A minibinder for the PKHD-type hydroxylase Dtpsy_0528

The binder covered a largely hydrophobic surface of strands and flanking loops on the Fe2OG dioxygenase domain of Dtpsy_0528, a PKHD-type hydroxylase from Acidovorax ebreus. Nothing was measured experimentally; all structures and binding effects were computed.

Target sequence: TIYPPKFNRYADGGTYGAHVDSALMFLPGSHQQMRTDLSATLFLAEPEEYDGGELEVEGPFGVQAVKLAAGDMVLYPSSSLHRVTPVTRGARVASFFWIES

Starting binder, 66 residues: QEEEEEELELLKKYGLIFSEEDFKASKKGNLIIIKPLKLKRKPVSLKEFEKMLKKVVKKALKKVFR

This is the structural model for those sequences.
Amino acid sequence: TIYPPKFNRYADGGTYGAHVDSALMFLPGSHQQMRTDLSATLFLAEPEEYDGGELEVEGPFGVQAVKLAAGDMVLYPSSSLHRVTPVTRGARVASFFWIES
Amino acid sequence: QEEEEEELELLKKYGLIFSEEDFKASKKGNLIIIKPLKLKRKPVSLKEFEKMLKKVVKKALKKVFR
Repeated sequence: TIYPPKFNRYADGGTYGAHVDSALMFLPGSHQQMRTDLSATLFLAEPEEYDGGELEVEGPFGVQAVKLAAGDMVLYPSSSLHRVTPVTRGARVASFFWIES
Repeated sequence: QEEEEEELELLKKYGLIFSEEDFKASKKGNLIIIKPLKLKRKPVSLKEFEKMLKKVVKKALKKVFR
């Protein structure tokens, strides 16, 4: 099961501070819940179109910075601390969603 | 409501189609990286987009954990 994909756009210093995702989420328009085992980011803008906007995910050996080509996707544990670094040029557009595996 | 309209506009401009059969999936630390091998930028409905994602994620997870 996946949560219906959501989308975001960051520009002009836009950022998202360090956080973890909720372990449970309500499916849109219902009282039904799903587990959020994995978080996913699908990059929609090309990395050359913006500066910054790395997804930083804490792992067992430190932070991994992720900035991938349009169409590429990264999955990570929803319990992992992560953030989006400031977008200082252009715009970062991505889709994000959660997976119950 | 305004968030839904923005999402539809982003999907119009940045929408992608890709093959659920042609991708590379790998692990890197606690990350899983999925790279489609054939993709095309095309406006798609949210329903079609969600359907593609479900298929790719399911297959990628099977590959990585098999």

The binder paired its second strand with a target strand and laid two helices across the neighboring surface. Each round modified the working design, the best one so far.

Round 1 made E7W, K35Y, L39G and L61T. On the target, the old residues respectively touched F7, formed a salt bridge with D72, grazed A70 and G71, and rested on L38 and L75. Put simply, the variant was predicted to stick less tightly and was dropped. Binder W7 still met target F7, but the salt bridge vanished and binder T61 hardly reached its partners. Either loss could have mattered.

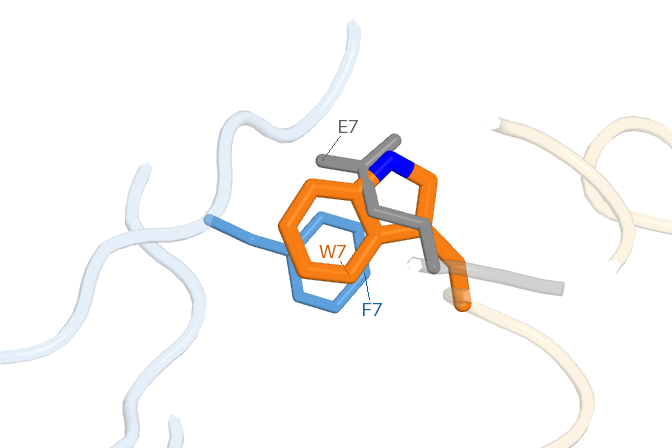
E7W beside target F7, with the old binder laid onto the new pose (old side chain gray, new orange, target residues blue). Throughout, dashed lines are the polar contacts of just the one model drawn; the description keeps to bonds found in a majority of the models.

Round 2 made E7K, Y14L, L39Y and V57T. Binder Y14 had covered target L44, A45 and V93, and binder V57 had met target F97 and I99. The set probably made no difference to modelled binding and was not kept. Binder L14 retained only target L44, while T57 kept its partners and added target M73, perhaps because threonine resembles valine in shape.

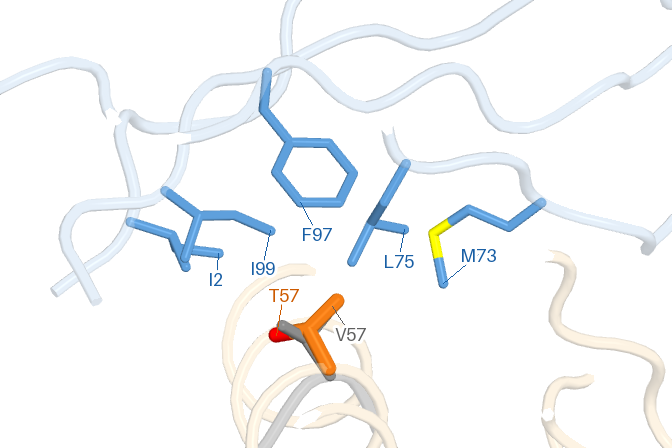
V57T near target M73, F97 and I99.

Round 3 made Y14I, L16T, I34L and L46I. Binder L16 had touched target L44, L46 had touched target F7, and strand residue I34 had lain against target M73 and L75. Predicted affinity was lower than for the working design. Binder L34 preserved the strand contacts, but T16 disengaged and I14 lost target A45 and V93, suggesting poorer hydrophobic cover around target L44.

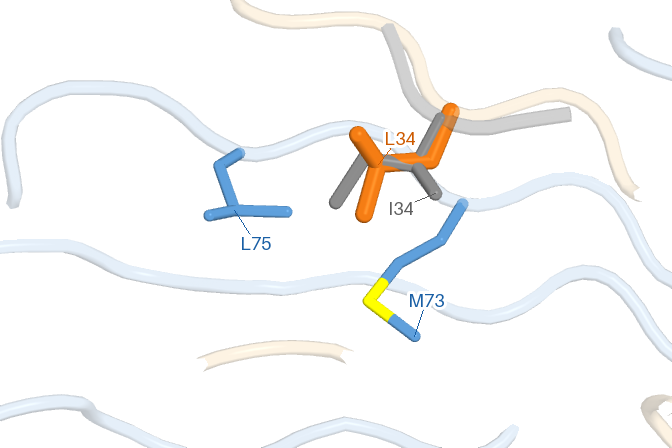
I34L beside target M73 and L75.

Round 4 made I34R and V57Y, at sites facing target M73 and L75, and F97 and I99, respectively. With both introduced, the design became a much weaker binder in the prediction. No reliable complex emerged. A buried charge or an oversized ring could have disrupted this nonpolar patch.

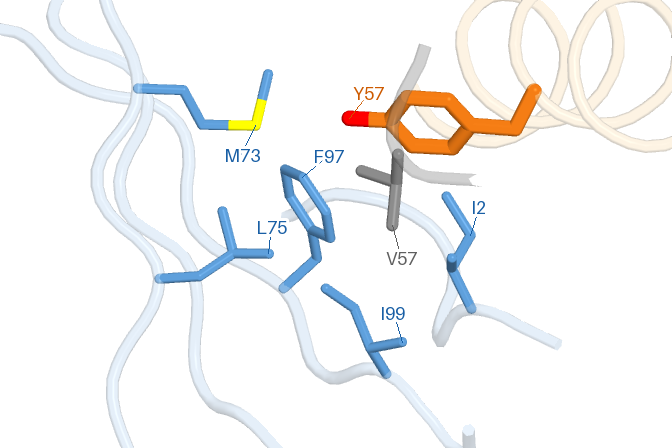
V57Y near target F97 and I99, with the variant laid onto the earlier pose.

Round 5 made Y14I, N30W, P36L and R41Y. Binder N30 had hydrogen-bonded to target S80 and the E58 backbone, P36 had touched target G71 and D72, and R41 had bonded to the backbone of target L44. The computed verdict was that binding worsened. Binder W30 spread along the loop around target P60, but the bonds to target S80 and L44 disappeared, possibly outweighing that gain.

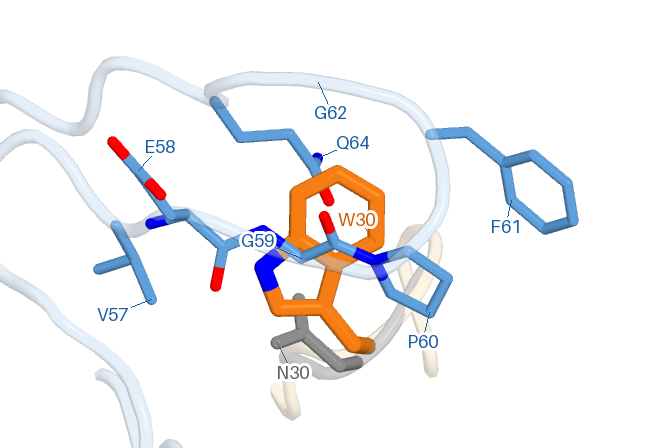
N30W beside target E58, P60, F61 and Q64.

Round 6 made L16I, K35R, L46M and K54E, whose old side chains had met target L44, D72, F7 and I2, respectively. This binder was predicted to stick more tightly and became the working design. Its loop residue I16 now also reached target A70 and G71, while the others kept their partners. A snugger loop was a plausible cause, though no substitution was tested alone.

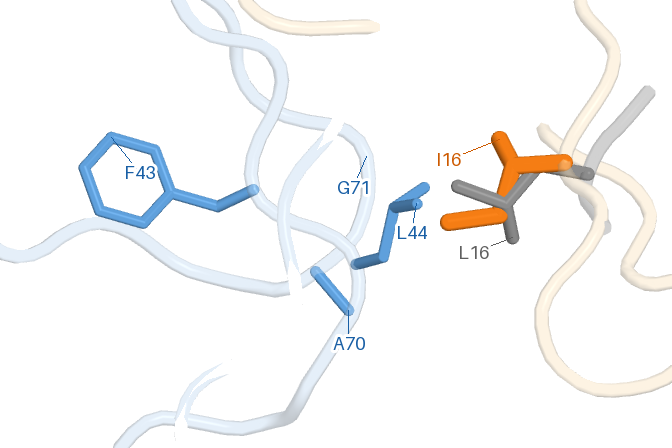
L16I near target L44, A70 and G71.

Round 7 made Y14I and R41Y, replacing two residues that contacted target L44. The pair probably impaired binding, according to the model. Binder I14 missed target V93 and Y41 made no lasting contact, so the reach of the original tyrosine and arginine likely helped.

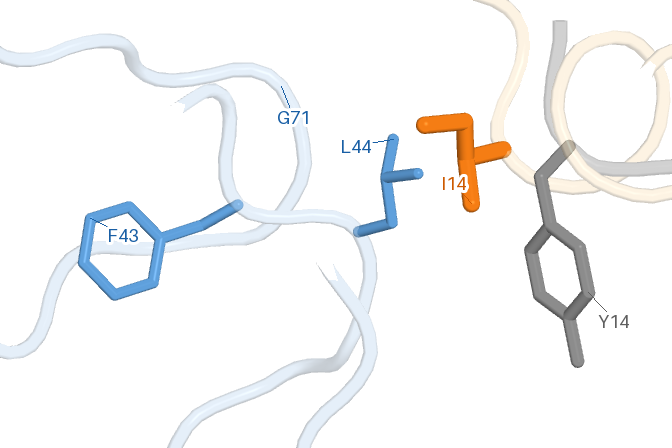
Y14I near target F43, L44 and G71, with the old binder laid onto the new pose.

Round 8 made E7V, F18Y, G29Q and I32F. Binder E7 and I32 had hydrogen-bonded to the target backbone at F7 and L75, while the other two sites only brushed the target. Computed affinity fell below that of the working design. Binder Y18 and Q29 gained contacts, but V7 lost its hydrogen bond and binder I33 left target L68 and V74, hinting at a less well seated strand.

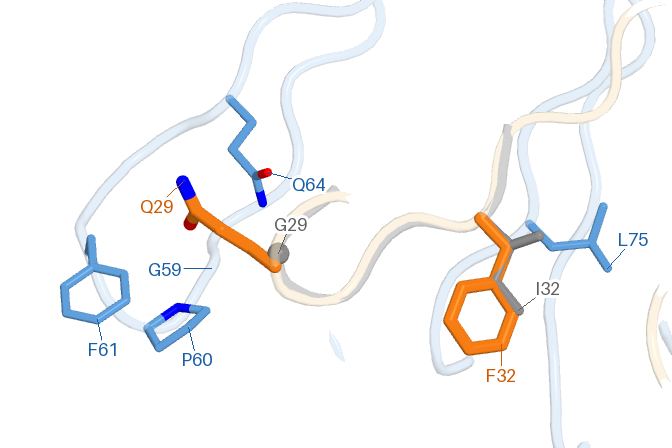
I32F and G29Q near target P60, F61, Q64 and L75.

Round 9 made L31D and E54V. Binder L31 had nestled against target V57, Q64 and V74, and E54 against target I2. Once these were introduced, the design became a weaker binder in the model. Binder V54 still touched target I2, but D31 only skimmed its site, where a short, charged side chain was probably a poor match.

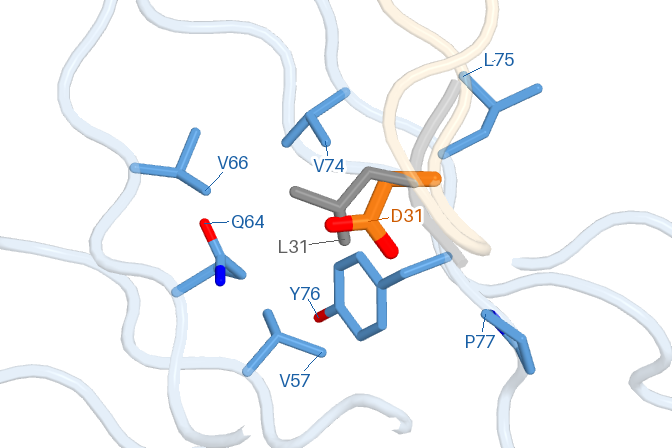
L31D near target V57, Q64 and V74.

Round 10 made L31N in the strand and E50M, L53Q and V56E in the second helix. Binder E50 had lain near the target's N-terminus, L53 on target P5 and F97, and V56 at the edge of target M73. The predicted verdict was sharply worsened binding, with no dependable placement. Making two interface leucines polar was a likely contributor.

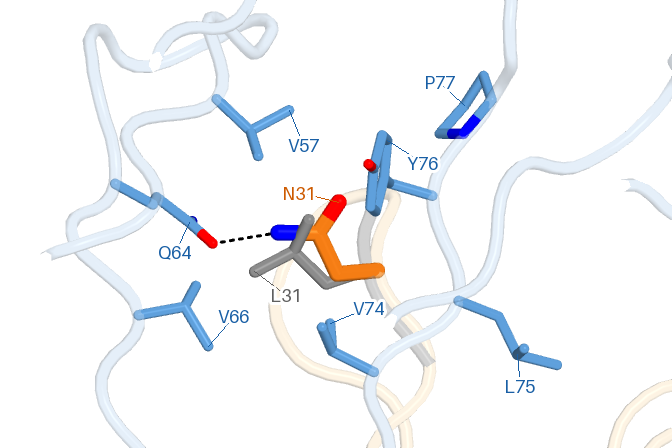
L31N near target V57, Q64 and V74.

Round 11 made Y14M and L61S. Binder Y14 had touched target L44 and V93, and L61 had touched target L38. Put simply, the variant was expected to hold less tightly. Binder M14 lost target V93 and S61 disengaged, probably leaving hydrophobic surface uncovered beside both helices.

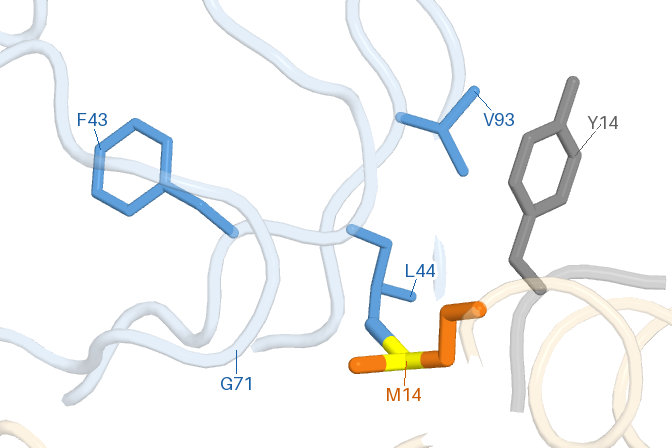
Y14M near target L44 and V93.

Round 12 made E7M, F18L, L53F and V57D. Binder E7 had met target F7, F18 had grazed target G71 and M73, and binder L53 and V57 had shared target F97. The set was predicted to impair binding severely, and the binder could not be placed reliably. Charge at position 57 or crowding at 53 may have been responsible.

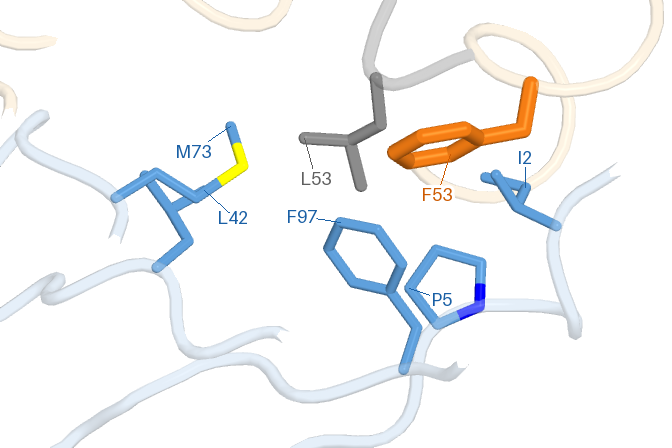
L53F near target P5, M73 and F97, with the variant laid onto the earlier pose.

Round 13 made E7Y and I34P. The old residues had hydrogen-bonded to the target backbone at F7 and M73, respectively. Predicted affinity was far lower than for the working design. Both bonds disappeared, as did position 34's contact with target L75. Proline lacks a backbone NH and likely spoiled the strand pairing.

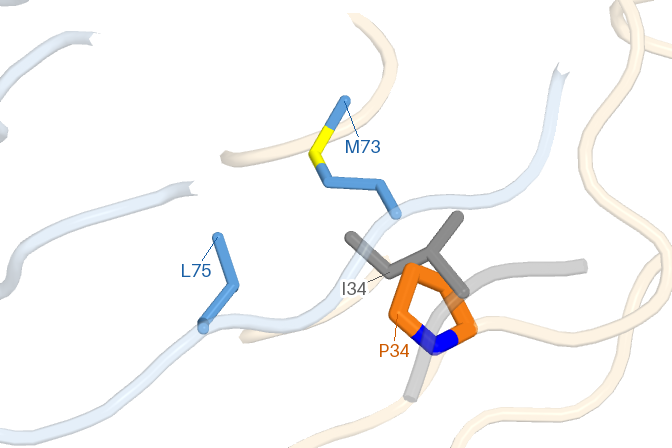
I34P beside target M73 and L75.

Round 14 made N30H and K58R. Binder N30 had bonded to target E58 and S80, and K58 had grazed target T1. The modelled binder became neither tighter nor weaker, and the pair was set aside. Binder H30 lost those bonds but stayed against target P60 and P77, suggesting that the bonds were dispensable here.

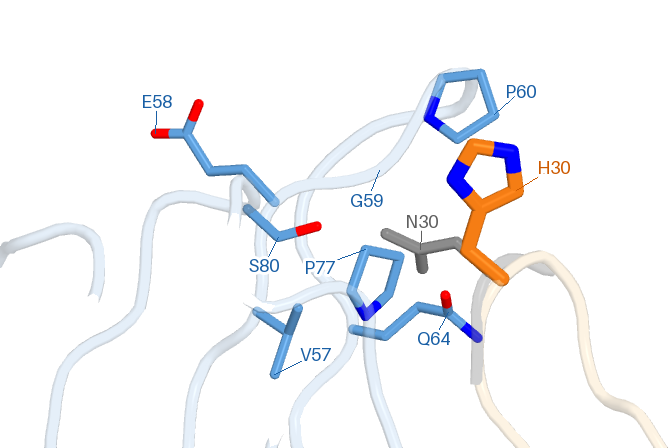
N30H near target E58, P60, P77 and S80.

Round 15 made P36V and L61F. Binder P36 had rested on target G71 and D72, and L61 on target L38. The computed verdict was worsened binding. Yet binder V36 gained a backbone bond to target D72, and the new phenylalanine reached target L38, L75 and I99. The contacts did not explain the decline.

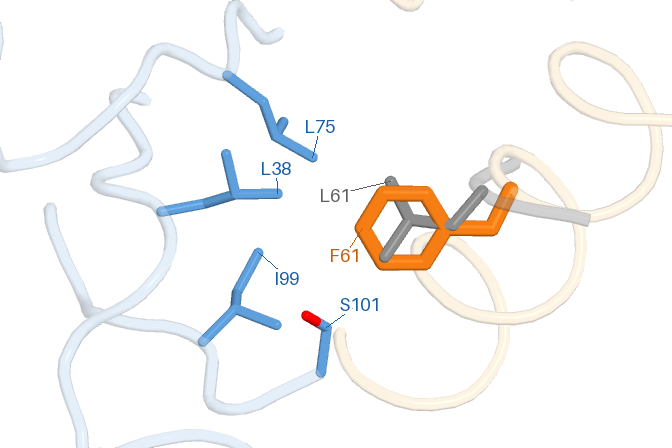
L61F near target L38, L75 and I99.

Round 16 made Y14F, I34K, R41K and M46Q. Binder Y14 and R41 had engaged target L44, I34 had covered target M73 and L75, and M46 had met target F7. The variant was predicted to stick far less tightly and gave no trustworthy complex. As in round 4, a charge at binder position 34 was a reasonable suspect.

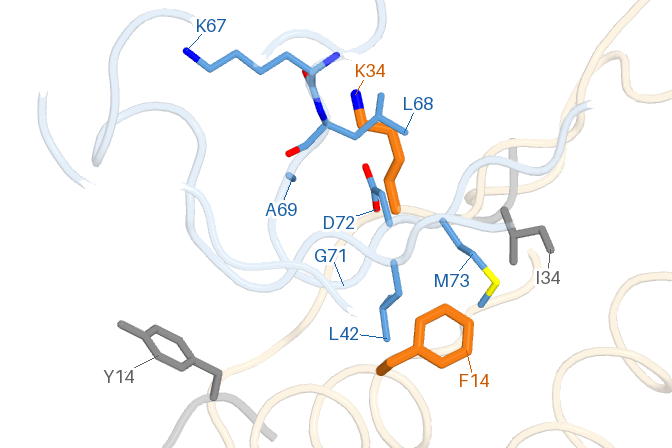
I34K and Y14F near target L42, G71 and M73, with the variant laid onto the earlier pose.

Round 17 made E7N and L39V. Binder E7 had touched target F7 and bonded to its backbone, while loop residue L39 had brushed target A70. The pair probably improved binding, by the model's estimate, and joined the working design. Binder N7 kept the bond and added target K6, and V39 settled on target G71, although binder P36 lost its contacts. Either the compact amide or the smaller loop residue may have fitted better.

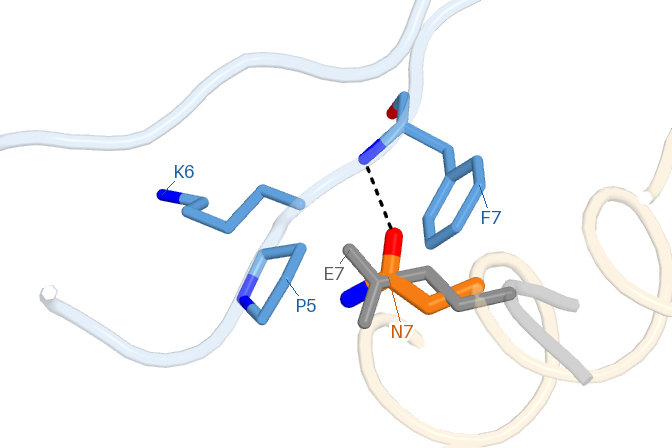
E7N beside target P5, K6 and F7.

Round 18 made L11Y and E50Q. Binder L11 had touched target F7, and E50 had touched target I2 and P5. Predicted affinity was much lower, and the pair was dropped. Both sites kept their partners, but binder I16, F49 and L61 lost target L42, S95 and L75, respectively. The bulkier tyrosine may have shifted the binder, though the contacts hardly explained so large a fall.

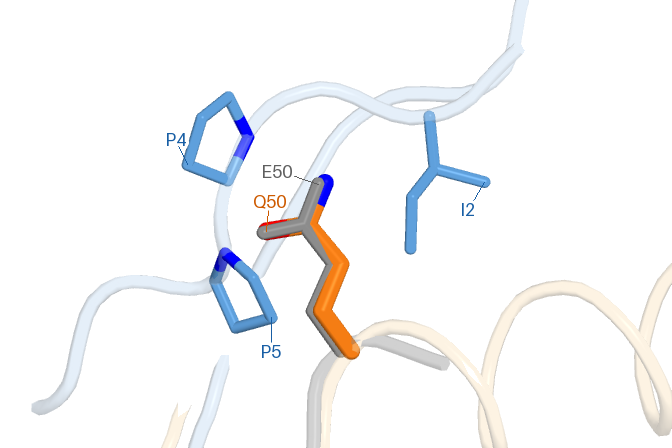
E50Q beside target I2, P4 and P5.

The best design carried E7N, L16I, K35R, L39V, L46M and K54E. It was predicted to bind far better than the start, with a confidently modelled interface.

Final binder: QEEEEENLELLKKYGIIFSEEDFKASKKGNLIIIRPLKVKRKPVSMKEFEKMLEKVVKKALKKVFR

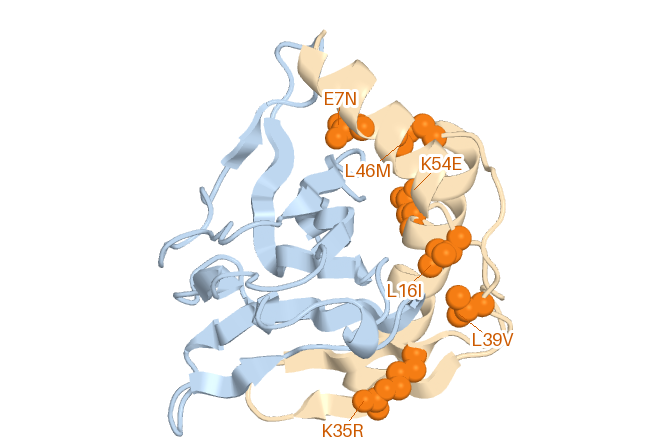
The final complex, with the target pale blue, the binder pale orange and the substituted side chains as orange spheres.

The predictions favored an intact binder strand paired with target M73 and L75, carrying hydrophobic L31 and I34 and a positive residue at 35 opposite target D72. In the binder's second helix, they favored moderately sized aliphatic side chains at 53, 57 and 61, facing target P5, F97, I99 and L38. Around target L44, the preferred binder residues were Y14, I16 and a hydrogen-bonding R41, with V39 on nearby target G71. Target F7 was best served by a hydrogen-bonding N7 amid the binder's nonpolar L10, L11, M46 and F49.

Because substitutions always came in groups, these preferences remained inferences. On that basis, the predictions argued against charge or proline at binder position 34, polar residues at 31 and 61, charge at 57, and aromatic bulk at 11, 53, 57 or 61, even where it added contacts.